# Mutating an antibody Fv against a bacterial MarR family regulator

The target is a bacterial MarR family transcriptional regulator.

Target sequence: MSDQDMIVALHPDPAKQGTRVTKATYDSYRAALLQVIPAGADGVPFTALRELVLPHLPAGLSATTSPGWWTTTVKLDLEARGLIERVPGSKPQMVRRTAT

Starting Fv, numbered sequentially along each chain: VH: QVQLQESGPGLVKPSETLSLTCTVSGGPISDPGIYWGWIRQPPGKGLEWIGSISYTGSTYYNPSLKSRVTISVDTSKNQFSLKMNSMTAADTAVYYCARIDGGLSDTDGEEEYQDIDYWGQGTLVTVSS VL: QSALTQPPSVSGAPGQRVAISCTGSSAKLLAYNTVHWYQQLPRTAPKLLIYGGSNRPSGVPDRFSGSQSGTSASLVITGLQPEDEADYFCQSYIRSRGVLVFGTGTKVTVL

Folding the sequences together gives this model.
């Protein structure tokens, strides 16, 4: 794998290191997550994301990768980049796209 | 399609070492979110987790079996393996290899799911003279 | 004692509702660790039925549902079918001990 085939998925906690992952897989999960996470004030449950992304992934990807791990890893990156956020005060955790 | 297939001897003599290999086909073994596991089931009885390994070689073992179990991974062959020393009749079981999802139950990181989303067919190992 | 306990058997007629409990050995075990469920048909490998307490993988009929509350988890089968006759196991990962544990197993009989 060349460095051009990899990306660092960020973590929103600045004390934590990012995770170096395959860019092609990251891009697929990122696109799927952005399709299923709404802008609406209520958001969607974090725990629902693993199932919600599956119809939006390239064929076979959910069988060759861990959907649970990848949805979490890419969700954290999107949060760190300011594209999604936790709905304030939500329990269980609800996530939504940011307003801008 | 991802498939897991156990291979190894069906008969082991008491006190000898069991050696099993799981071959993964239809996808690479080297995903950062997957653990590869061994689970056994004595005939007519329940399921027991033996241990798990990541593709980088980090191992996790059932404490009741840890002293006699070694799990290894060979990413170049897309395989992972089980060795279990000092076999007795109580170790007679169907042995399954398995794929374990390492996703988090929440993003605060206190609990991993570790559900098993793919199982091999299983191989019966009998411990007998 | 086993960390996760299930009834040894339950039975029902076709179309009925059956429920299988999975109870942790301590009050806090399932408060902090989610439960997954597996169906094992005769002479076959187990198959993931429910994960994360209540999530149903694609391909699992909606008559199977899971819930988790307090010290226990439950698998419910509504509209019981003859093909649901199988062994059912709960499972959890106990992060504080670094172990995967299976429940004691439940045989479902369809009358």
């Amino acid at each position: 794998m060349s460095d051009q085939d990899m990306i660092v998925a960020l973590h929103p906690d600045p004390a934590k290191q990012g995770t170096r992952v395959t860019k092609a897989t990251y891009d697929s999960y990122r696109a799927a997550l952005l399709q299923v996470i709404p802008a609406g004030a209520d958001g969607v449950p974090f725990t629902a994301l693993r199932e919600l992304v599956l119809p939006h992934l390239p064929a076979g990807l959910s069988a060759t990768t861990s959907p649970g791990w990848w949805t979490t890893t890419v969700k954290l990156d999107l949060e760190a980049r300011g594209l999604i956020e936790r709905v304030p005060g939500s329990k269980p955790q609800m996530v939504r796209r940011t307003a801008t | 399609q991802v498939q897991l297939q156990e291979s190894g001897p069906g008969l082991v003599k008491p006190s000898e070492t069991l050696s099993l290999t799981c071959t993964v086909s239809g996808g690479p073994i080297s995903d950062p979110g997957i653990y590869w596991g061994w689970i056994r089931q004595p005939p007519g009885k329940g399921l027991e987790w033996i241990g798990s390994i990541s593709y980088t070689g980090s191992t996790y073992y059932n404490p009741s079996l840890k002293s006699r179990v070694t799990i290894s991974v060979d990413t170049s062959k897309n395989q992972f393996s089980l060795k279990m020393n000092s076999m007795t009749a109580a170790d007679t079981a169907v042995y399954y290899c398995a794929r374990i999802d390492g996703g988090l139950s929440d993003t605060d990181g206190e609990e991993e799911y570790q559900d098993i989303d793919y199982w091999g067919q299983g191989t019966l190992v009998t411990v007998s003279s | 004692q086993s960390a996760l306990t299930q009834p040894p058997s339950v039975s029902g007629a076709p179309g009925q509702r059956v429920a299988i409990s999975c109870t942790g050995s301590s009050a806090k075990l399932l408060a902090y660790n989610t439960v997954h469920w597996y169906q094992q048909l005769p002479r076959t490998a187990p198959k993931l039925l429910i994960y994360g307490g209540s999530n149903r993988p694609s391909g699992v009929p909606d008559r199977f549902s899971g819930s988790q509350s307090g010290t226990s988890a439950s698998l419910v089968i509504t509209g019981l079918q003859p093909e649901d006759e199988a062994d059912y196991f709960c499972q959890s990962y106990i992060r504080s001990r670094g172990v995967l544990v299976f429940g004691t197993g439940t045989k479902v009989t369809v009358l």

All structures and effects on binding described here are computational predictions, not measurements.

1. The first step mutates heavy Gly33 to Ala in CDR-H1, where the glycine backbone hydrogen-bonds to target Ser66. With this mutation, the binder ends up with far worse predicted binding. The alanine rests against target Trp69, but the bond to Ser66 disappears and heavy Pro32 loses Trp69. Even a methyl group may crowd the loop or disfavor a backbone shape that glycine allows.

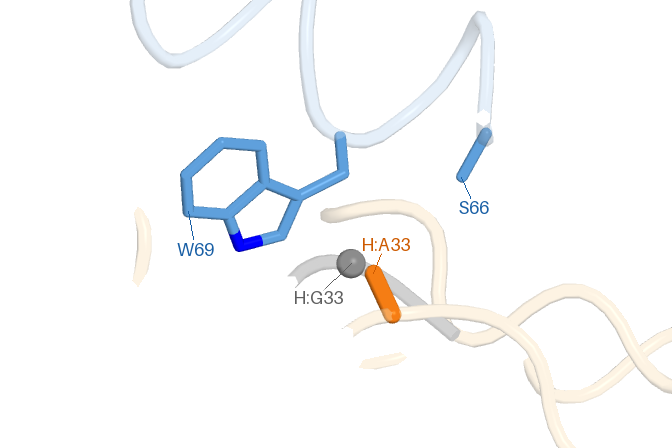
Heavy Gly33 to Ala beside target Ser66 and Trp69, with the old side chain in gray, the new in orange and target residues in blue. Each close-up shows one of several predicted models, with close polar atoms joined by dashes; the discussion ignores those that don't recur across predictions.

2. This step combines heavy Gly33 to Leu, heavy Tyr118 to Val and light Tyr51 to Glu. The glycine bonds to target Ser66, the heavy tyrosine lies against target Ala63, and the light tyrosine meets target Arg50 and Glu51. When these mutations are introduced, the complex is predicted to be far weaker than the incumbent, still the starting design. No reliable placement emerges, so new contacts cannot be read, although step 1 makes the leucine a suspect.

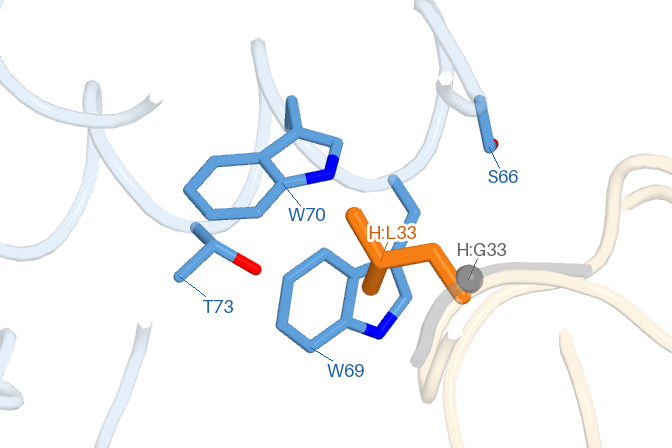
Heavy Gly33 to Leu, overlaid on the earlier pose, with target Ser66, Trp69, Trp70 and Thr73.

3. In CDR-H3, heavy Gly102 to Thr and Ser105 to Gly alter residues that graze target Ser66/Trp69 and Phe46/Thr47, respectively, while heavy Asp115 to Tyr replaces a salt bridge partner of target Arg50. Carrying these mutations, the binder forms a stronger predicted interaction and becomes the incumbent. Heavy Thr102 lies against target Trp69 and makes backbone hydrogen bonds with it and Ser66. Heavy Tyr115 hydrogen-bonds to target Arg50, heavy Gly105 remains peripheral, and heavy Gly33 loses its bond to target Ser66. The threonine plausibly anchors the loop, but this step cannot apportion credit.

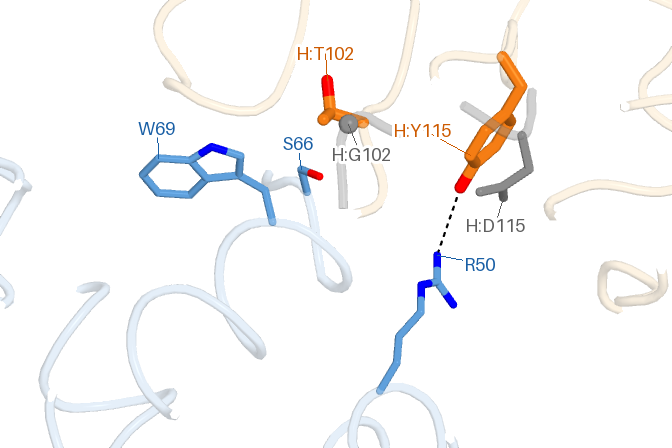
Heavy Gly102 to Thr and Asp115 to Tyr with target Arg50, Ser66 and Trp69.

4. Next come heavy Gly26 to Val, Gly33 to Thr and Asp106 to Gln. The first glycine skims target Thr64 and the second Ser66 and Trp69; the aspartate contacts target Phe46 and bonds through its backbone to Gln93. Scoring the combination suggests far poorer binding. The glutamine preserves those contacts and the valine reaches target Ala63. The threonine meets target Trp69, while heavy Pro32 loses both Trp69 and Trp70, again suggesting that a side chain at heavy position 33 disturbs CDR-H1.

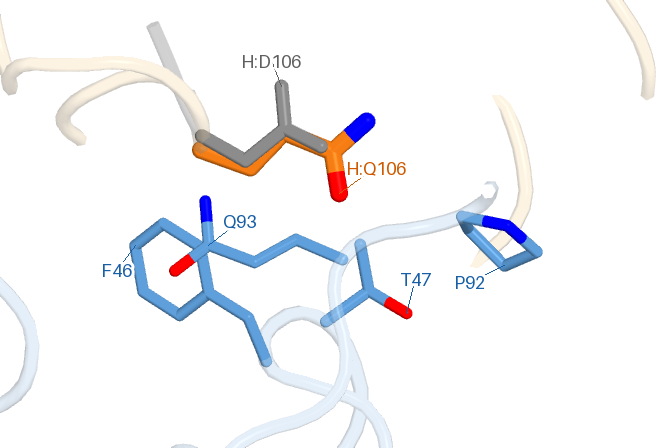
Heavy Asp106 to Gln with target Phe46, Thr47, Pro92 and Gln93.

5. Light Tyr51 to Val replaces a framework residue that hydrogen-bonds to target Arg50 and Glu51. The binder ends up with about the same predicted binding, and the incumbent stays. Valine makes no lasting contact, so the tyrosine's bonds appear dispensable, perhaps because water can replace them.

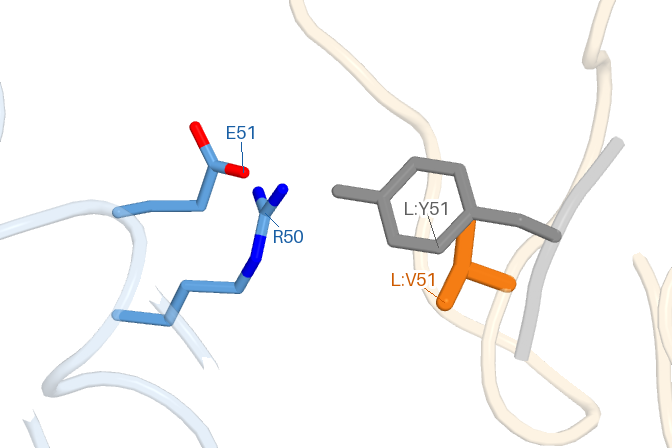
Light Tyr51 to Val with target Arg50 and Glu51.

6. This step makes heavy Asp31 to Trp, Ile34 to Asn and Asp108 to Ile. The first aspartate hydrogen-bonds to target Ser66 and Trp70, the isoleucine contacts target Thr65, and the second aspartate engages target His11 and Arg86. Once these are introduced, the modelled complex is much weaker. The pose shifts: the tryptophan retains only contact with target Thr65, the asparagine bonds to Ser66, and the new isoleucine finds no stable partner. Heavy Asp101 and Thr102 also lose their bonds to target Ser66, so the cost may be spread across both loops.

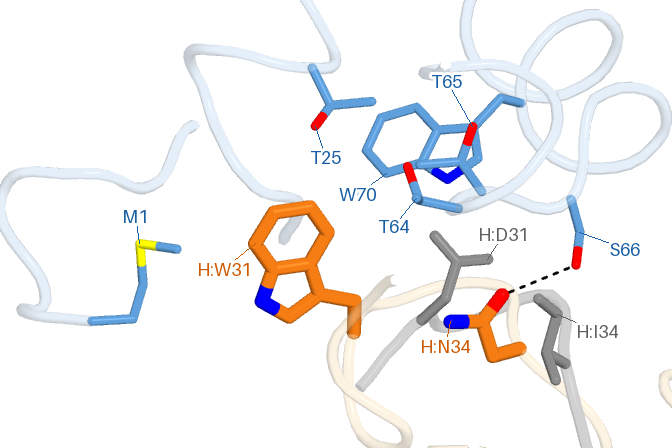
Heavy Asp31 to Trp and Ile34 to Asn with target Thr64, Thr65, Ser66 and Trp70.

7. Heavy Arg99 to Val changes a residue at the base of CDR-H3 that hydrogen-bonds to the backbone of target Ala63. Carrying valine, the binder forms a weaker predicted interaction than the incumbent. The new side chain has no persistent target contact, probably because it lacks both the reach and the donor groups to engage a backbone carbonyl.

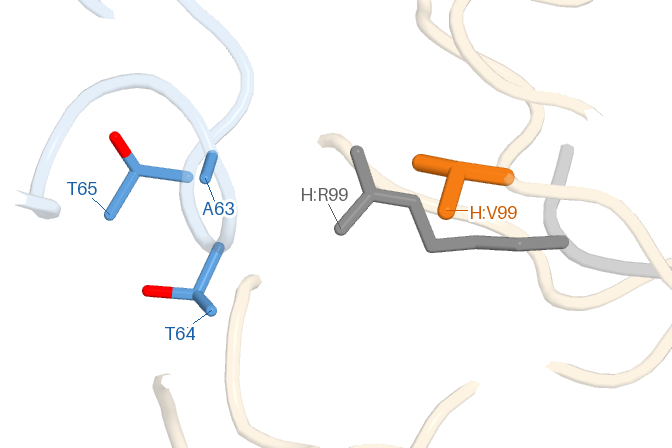
Heavy Arg99 to Val with target Ala63, Thr64 and Thr65.

8. Heavy Pro32 to Ile, Gly33 to Trp and Leu104 to Asp all alter neighbors of target Trp69; the proline also contacts target Trp70, and the leucine Thr72. Scoring this set suggests far poorer binding. The binder cannot be placed with confidence. Crowding in CDR-H1 and a charge against an aromatic surface are both plausible causes, but neither is isolated.

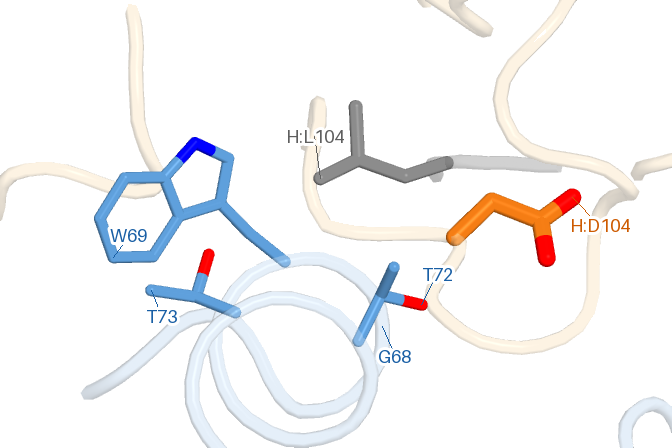
Heavy Leu104 to Asp, overlaid on the earlier pose, with target Gly68, Trp69, Thr72 and Thr73.

9. Heavy Arg99 to His, Gly109 to Ser and Glu110 to Gln affect, in order, the bond to target Ala63, slight contact with Thr72 and Leu76, and a salt bridge to Lys16. Here the binder ends up with much worse predicted binding. In a shifted pose, the histidine has no stable partner, the serine grazes target Thr72, and the glutamine meets Thr19 and Trp69. Losing the charged anchors may let the loop slide.

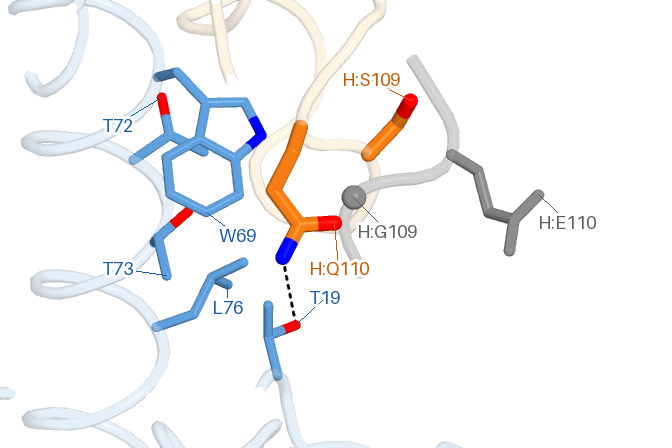
Heavy Glu110 to Gln and Gly109 to Ser, with the old binder overlaid on the new pose, near target Thr19, Trp69 and Thr72.

10. This step joins heavy Ile100 to Leu, Thr102 to Ser and Gly105 to Ser. The isoleucine has no regular target contact, the threonine holds target Ser66 and Trp69, and the glycine skims target Phe46 and Thr72. When these are introduced, the predicted complex is weaker. Heavy Ser102 keeps the bond to target Ser66 but loses Trp69, while the other new residues remain marginal. The missing threonine methyl is a possible cause.

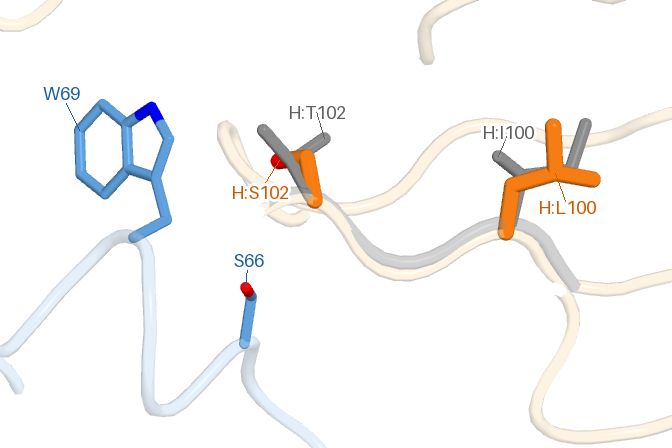
Heavy Thr102 to Ser and Ile100 to Leu with target Ser66 and Trp69.

11. Heavy Arg99 to Leu returns to the residue bonded to target Ala63. Carrying leucine, the binder forms a far weaker predicted interaction. Like valine, leucine makes no lasting contact, and gains elsewhere, including a salt bridge from heavy Asp117 to target Arg50, do not compensate. A long hydrogen-bond donor seems to be needed, though the contacts do not explain why leucine fares worse than valine.

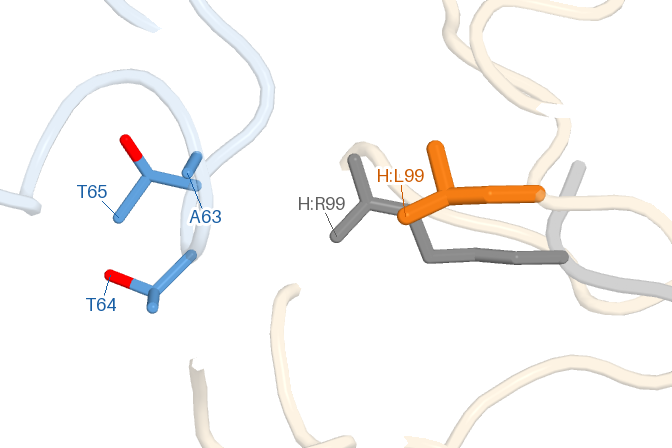
Heavy Arg99 to Leu with target Ala63, Thr64 and Thr65.

12. Heavy Thr102 to Ser now appears alone, at the contact with target Ser66 and Trp69. Scoring it suggests far poorer binding. Serine keeps the backbone bond with Trp69 but loses the bond to Ser66 and the packing against Trp69; heavy Leu104 also loses that ring. Both serine variants lack this packing at heavy position 102, implying that threonine's methyl helps seat the loop. Why the penalty exceeds that of step 10 is unclear.

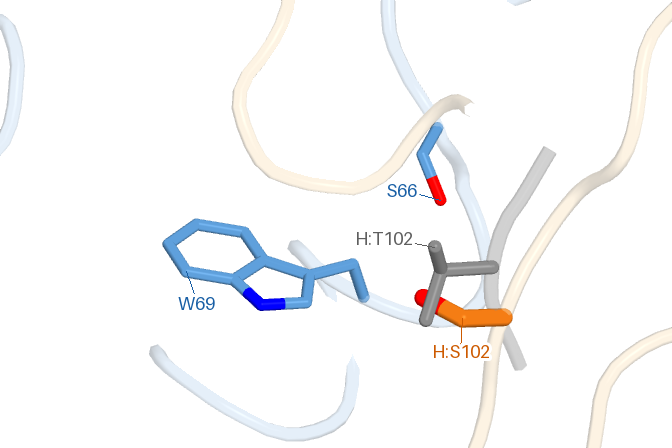
Heavy Thr102 to Ser with target Ser66 and Trp69.

13. Heavy Asp106 to Val changes the residue contacting target Phe46 and Gln93. With valine, the binder ends up with worse predicted binding. The position loses its hold on the target, and heavy Thr102 parts from target Trp69. A branched, nonpolar side chain may favor a different loop shape, with effects beyond its own site.

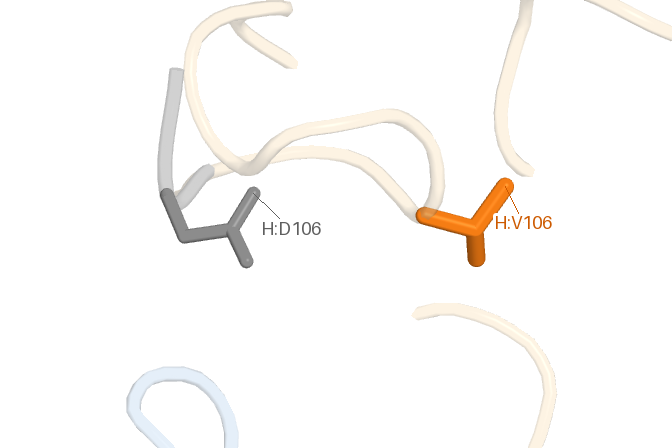
Heavy Asp106 to Val, with the old binder overlaid on the new pose and no target residue near enough to draw.

14. Heavy Gly103 to Glu adds a side chain at a CDR-H3 position without lasting target contact. When it is introduced, the predicted complex is tighter, and this design becomes the incumbent. The glutamate forms a salt bridge with target Arg50 and lies against Gly68, while heavy Leu104 gains a backbone bond with that glycine. The long acidic side chain probably both complements the arginine and steadies the loop.

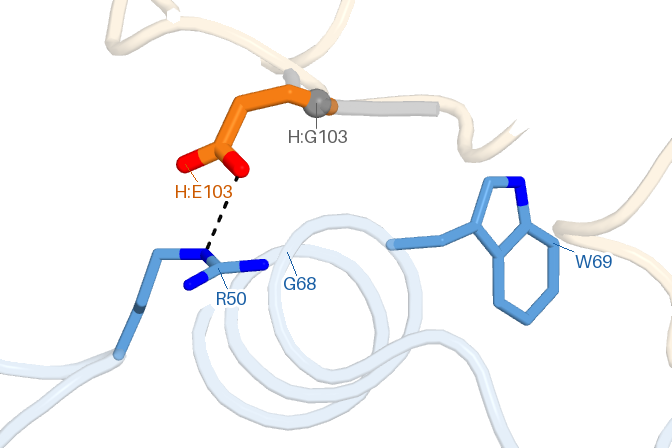
Heavy Gly103 to Glu with target Arg50, Gly68 and Trp69.

15. Heavy Pro32 to Arg, Asp106 to Val and Tyr115 to Ser replace residues contacting target Trp69/Trp70, Phe46/Gln93 and Arg50, respectively. Carrying them, the binder forms a much weaker predicted interaction. The arginine bonds to the backbone of target Arg20 and retains Trp69 but not Trp70. The valine keeps the aspartate's contacts this time, while the serine and light Tyr51 lack hydrogen bonds to target Arg50. Losses at Trp70 and Arg50 may add to the valine penalty seen in step 13.

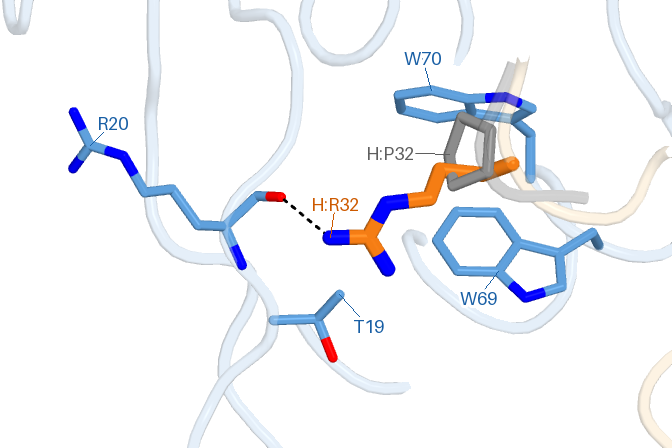
Heavy Pro32 to Arg with target Thr19, Arg20, Trp69 and Trp70.

16. Heavy Asp108 to Tyr replaces a residue that contacts target His11 and forms a salt bridge with Arg86. Scoring it suggests essentially unchanged binding, and the incumbent stays. Tyrosine keeps the backbone bond to target His11 and lies against His11, Pro12 and Arg86, so aromatic contact apparently offsets the lost charge pair.

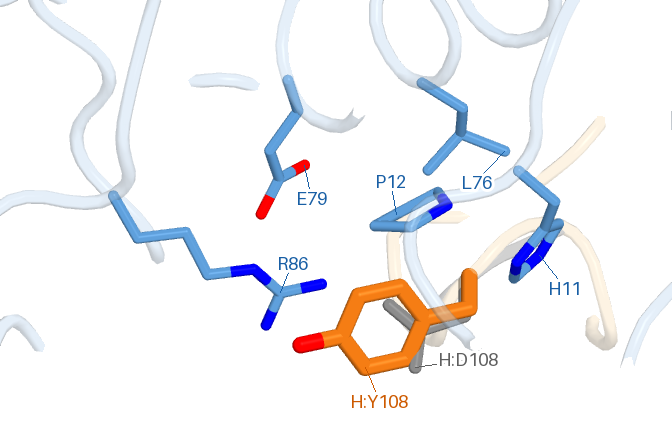
Heavy Asp108 to Tyr with target His11, Pro12, Leu76, Glu79 and Arg86.

17. This step combines heavy Arg99 to Phe, Asp101 to Thr and Asp108 to Glu. The arginine bonds to target Ala63, the first aspartate to target Arg50 and Ser66, and the second to target His11 and Arg86. The binder ends up with far worse predicted binding. The glutamate preserves its predecessor's polar contacts, but the phenylalanine only brushes target Ala63 and Thr64, and the threonine merely rests on Ser66. Heavy Thr102 also loses target Trp69. The lost polar anchors at heavy positions 99 and 101 are the likelier causes.

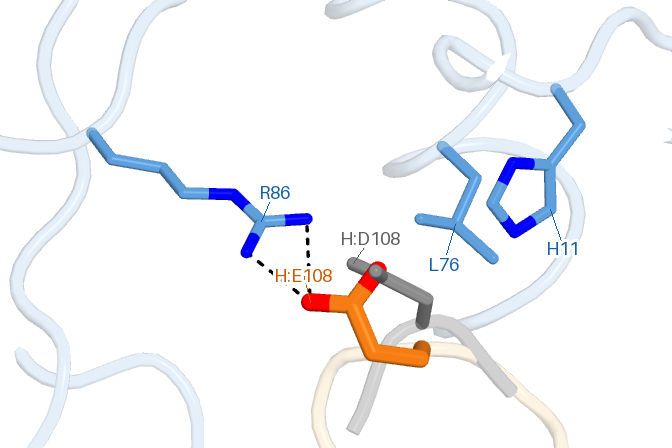
Heavy Asp108 to Glu with target His11, Leu76 and Arg86.

18. Heavy Gly109 to Asp changes a residue that skims target Thr72 and Leu76. When it is introduced, the predicted complex is about as tight, and the incumbent stays. The new aspartate has no stable partner. Heavy Asp106 gains a salt bridge to target Lys75 but nears the like-charged Glu79, and heavy Asp108 loses target His11, so gains and losses may cancel.

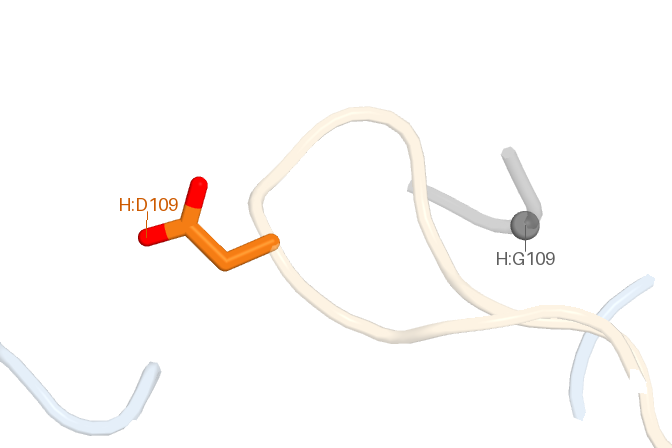
Heavy Gly109 to Asp, with the old binder overlaid on the new pose and no target residue near enough to draw.

The best design is that of step 14, carrying heavy Gly102 to Thr, Gly103 to Glu, Ser105 to Gly and Asp115 to Tyr. Its interface is modelled with confidence, and it is predicted to bind far better than the starting Fv.

Final sequence: VH: QVQLQESGPGLVKPSETLSLTCTVSGGPISDPGIYWGWIRQPPGKGLEWIGSISYTGSTYYNPSLKSRVTISVDTSKNQFSLKMNSMTAADTAVYYCARIDTELGDTDGEEEYQYIDYWGQGTLVTVSS VL: QSALTQPPSVSGAPGQRVAISCTGSSAKLLAYNTVHWYQQLPRTAPKLLIYGGSNRPSGVPDRFSGSQSGTSASLVITGLQPEDEADYFCQSYIRSRGVLVFGTGTKVTVL

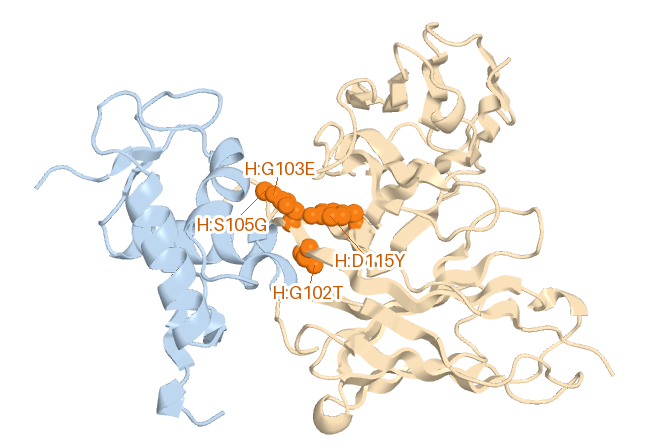
The final complex, with the target in pale blue, the binder in pale orange and side chains that differ from the start as orange spheres.

The predictions favor a binder whose heavy-chain loops grip the target from Ala63 to Trp70 and surround its Arg50 with acidic and hydrogen-bonding groups. Single mutations support a long donor, arginine, at heavy 99 for the Ala63 backbone, threonine at heavy 102 against Trp69, and glutamate at heavy 103 for Arg50. They also favor glycine at heavy 33 and aspartate over valine at heavy 106. Heavy Asp31, Pro32, Asp101, Leu104 and Tyr115 supply polar bonds or nonpolar cover in the same region and look worth keeping, although they are changed only in combinations. Light 51 and heavy 108 and 109 allow some latitude. The changes to avoid are a side chain at heavy 33, a hydrophobic residue at heavy 99, and trimming heavy 102 to serine.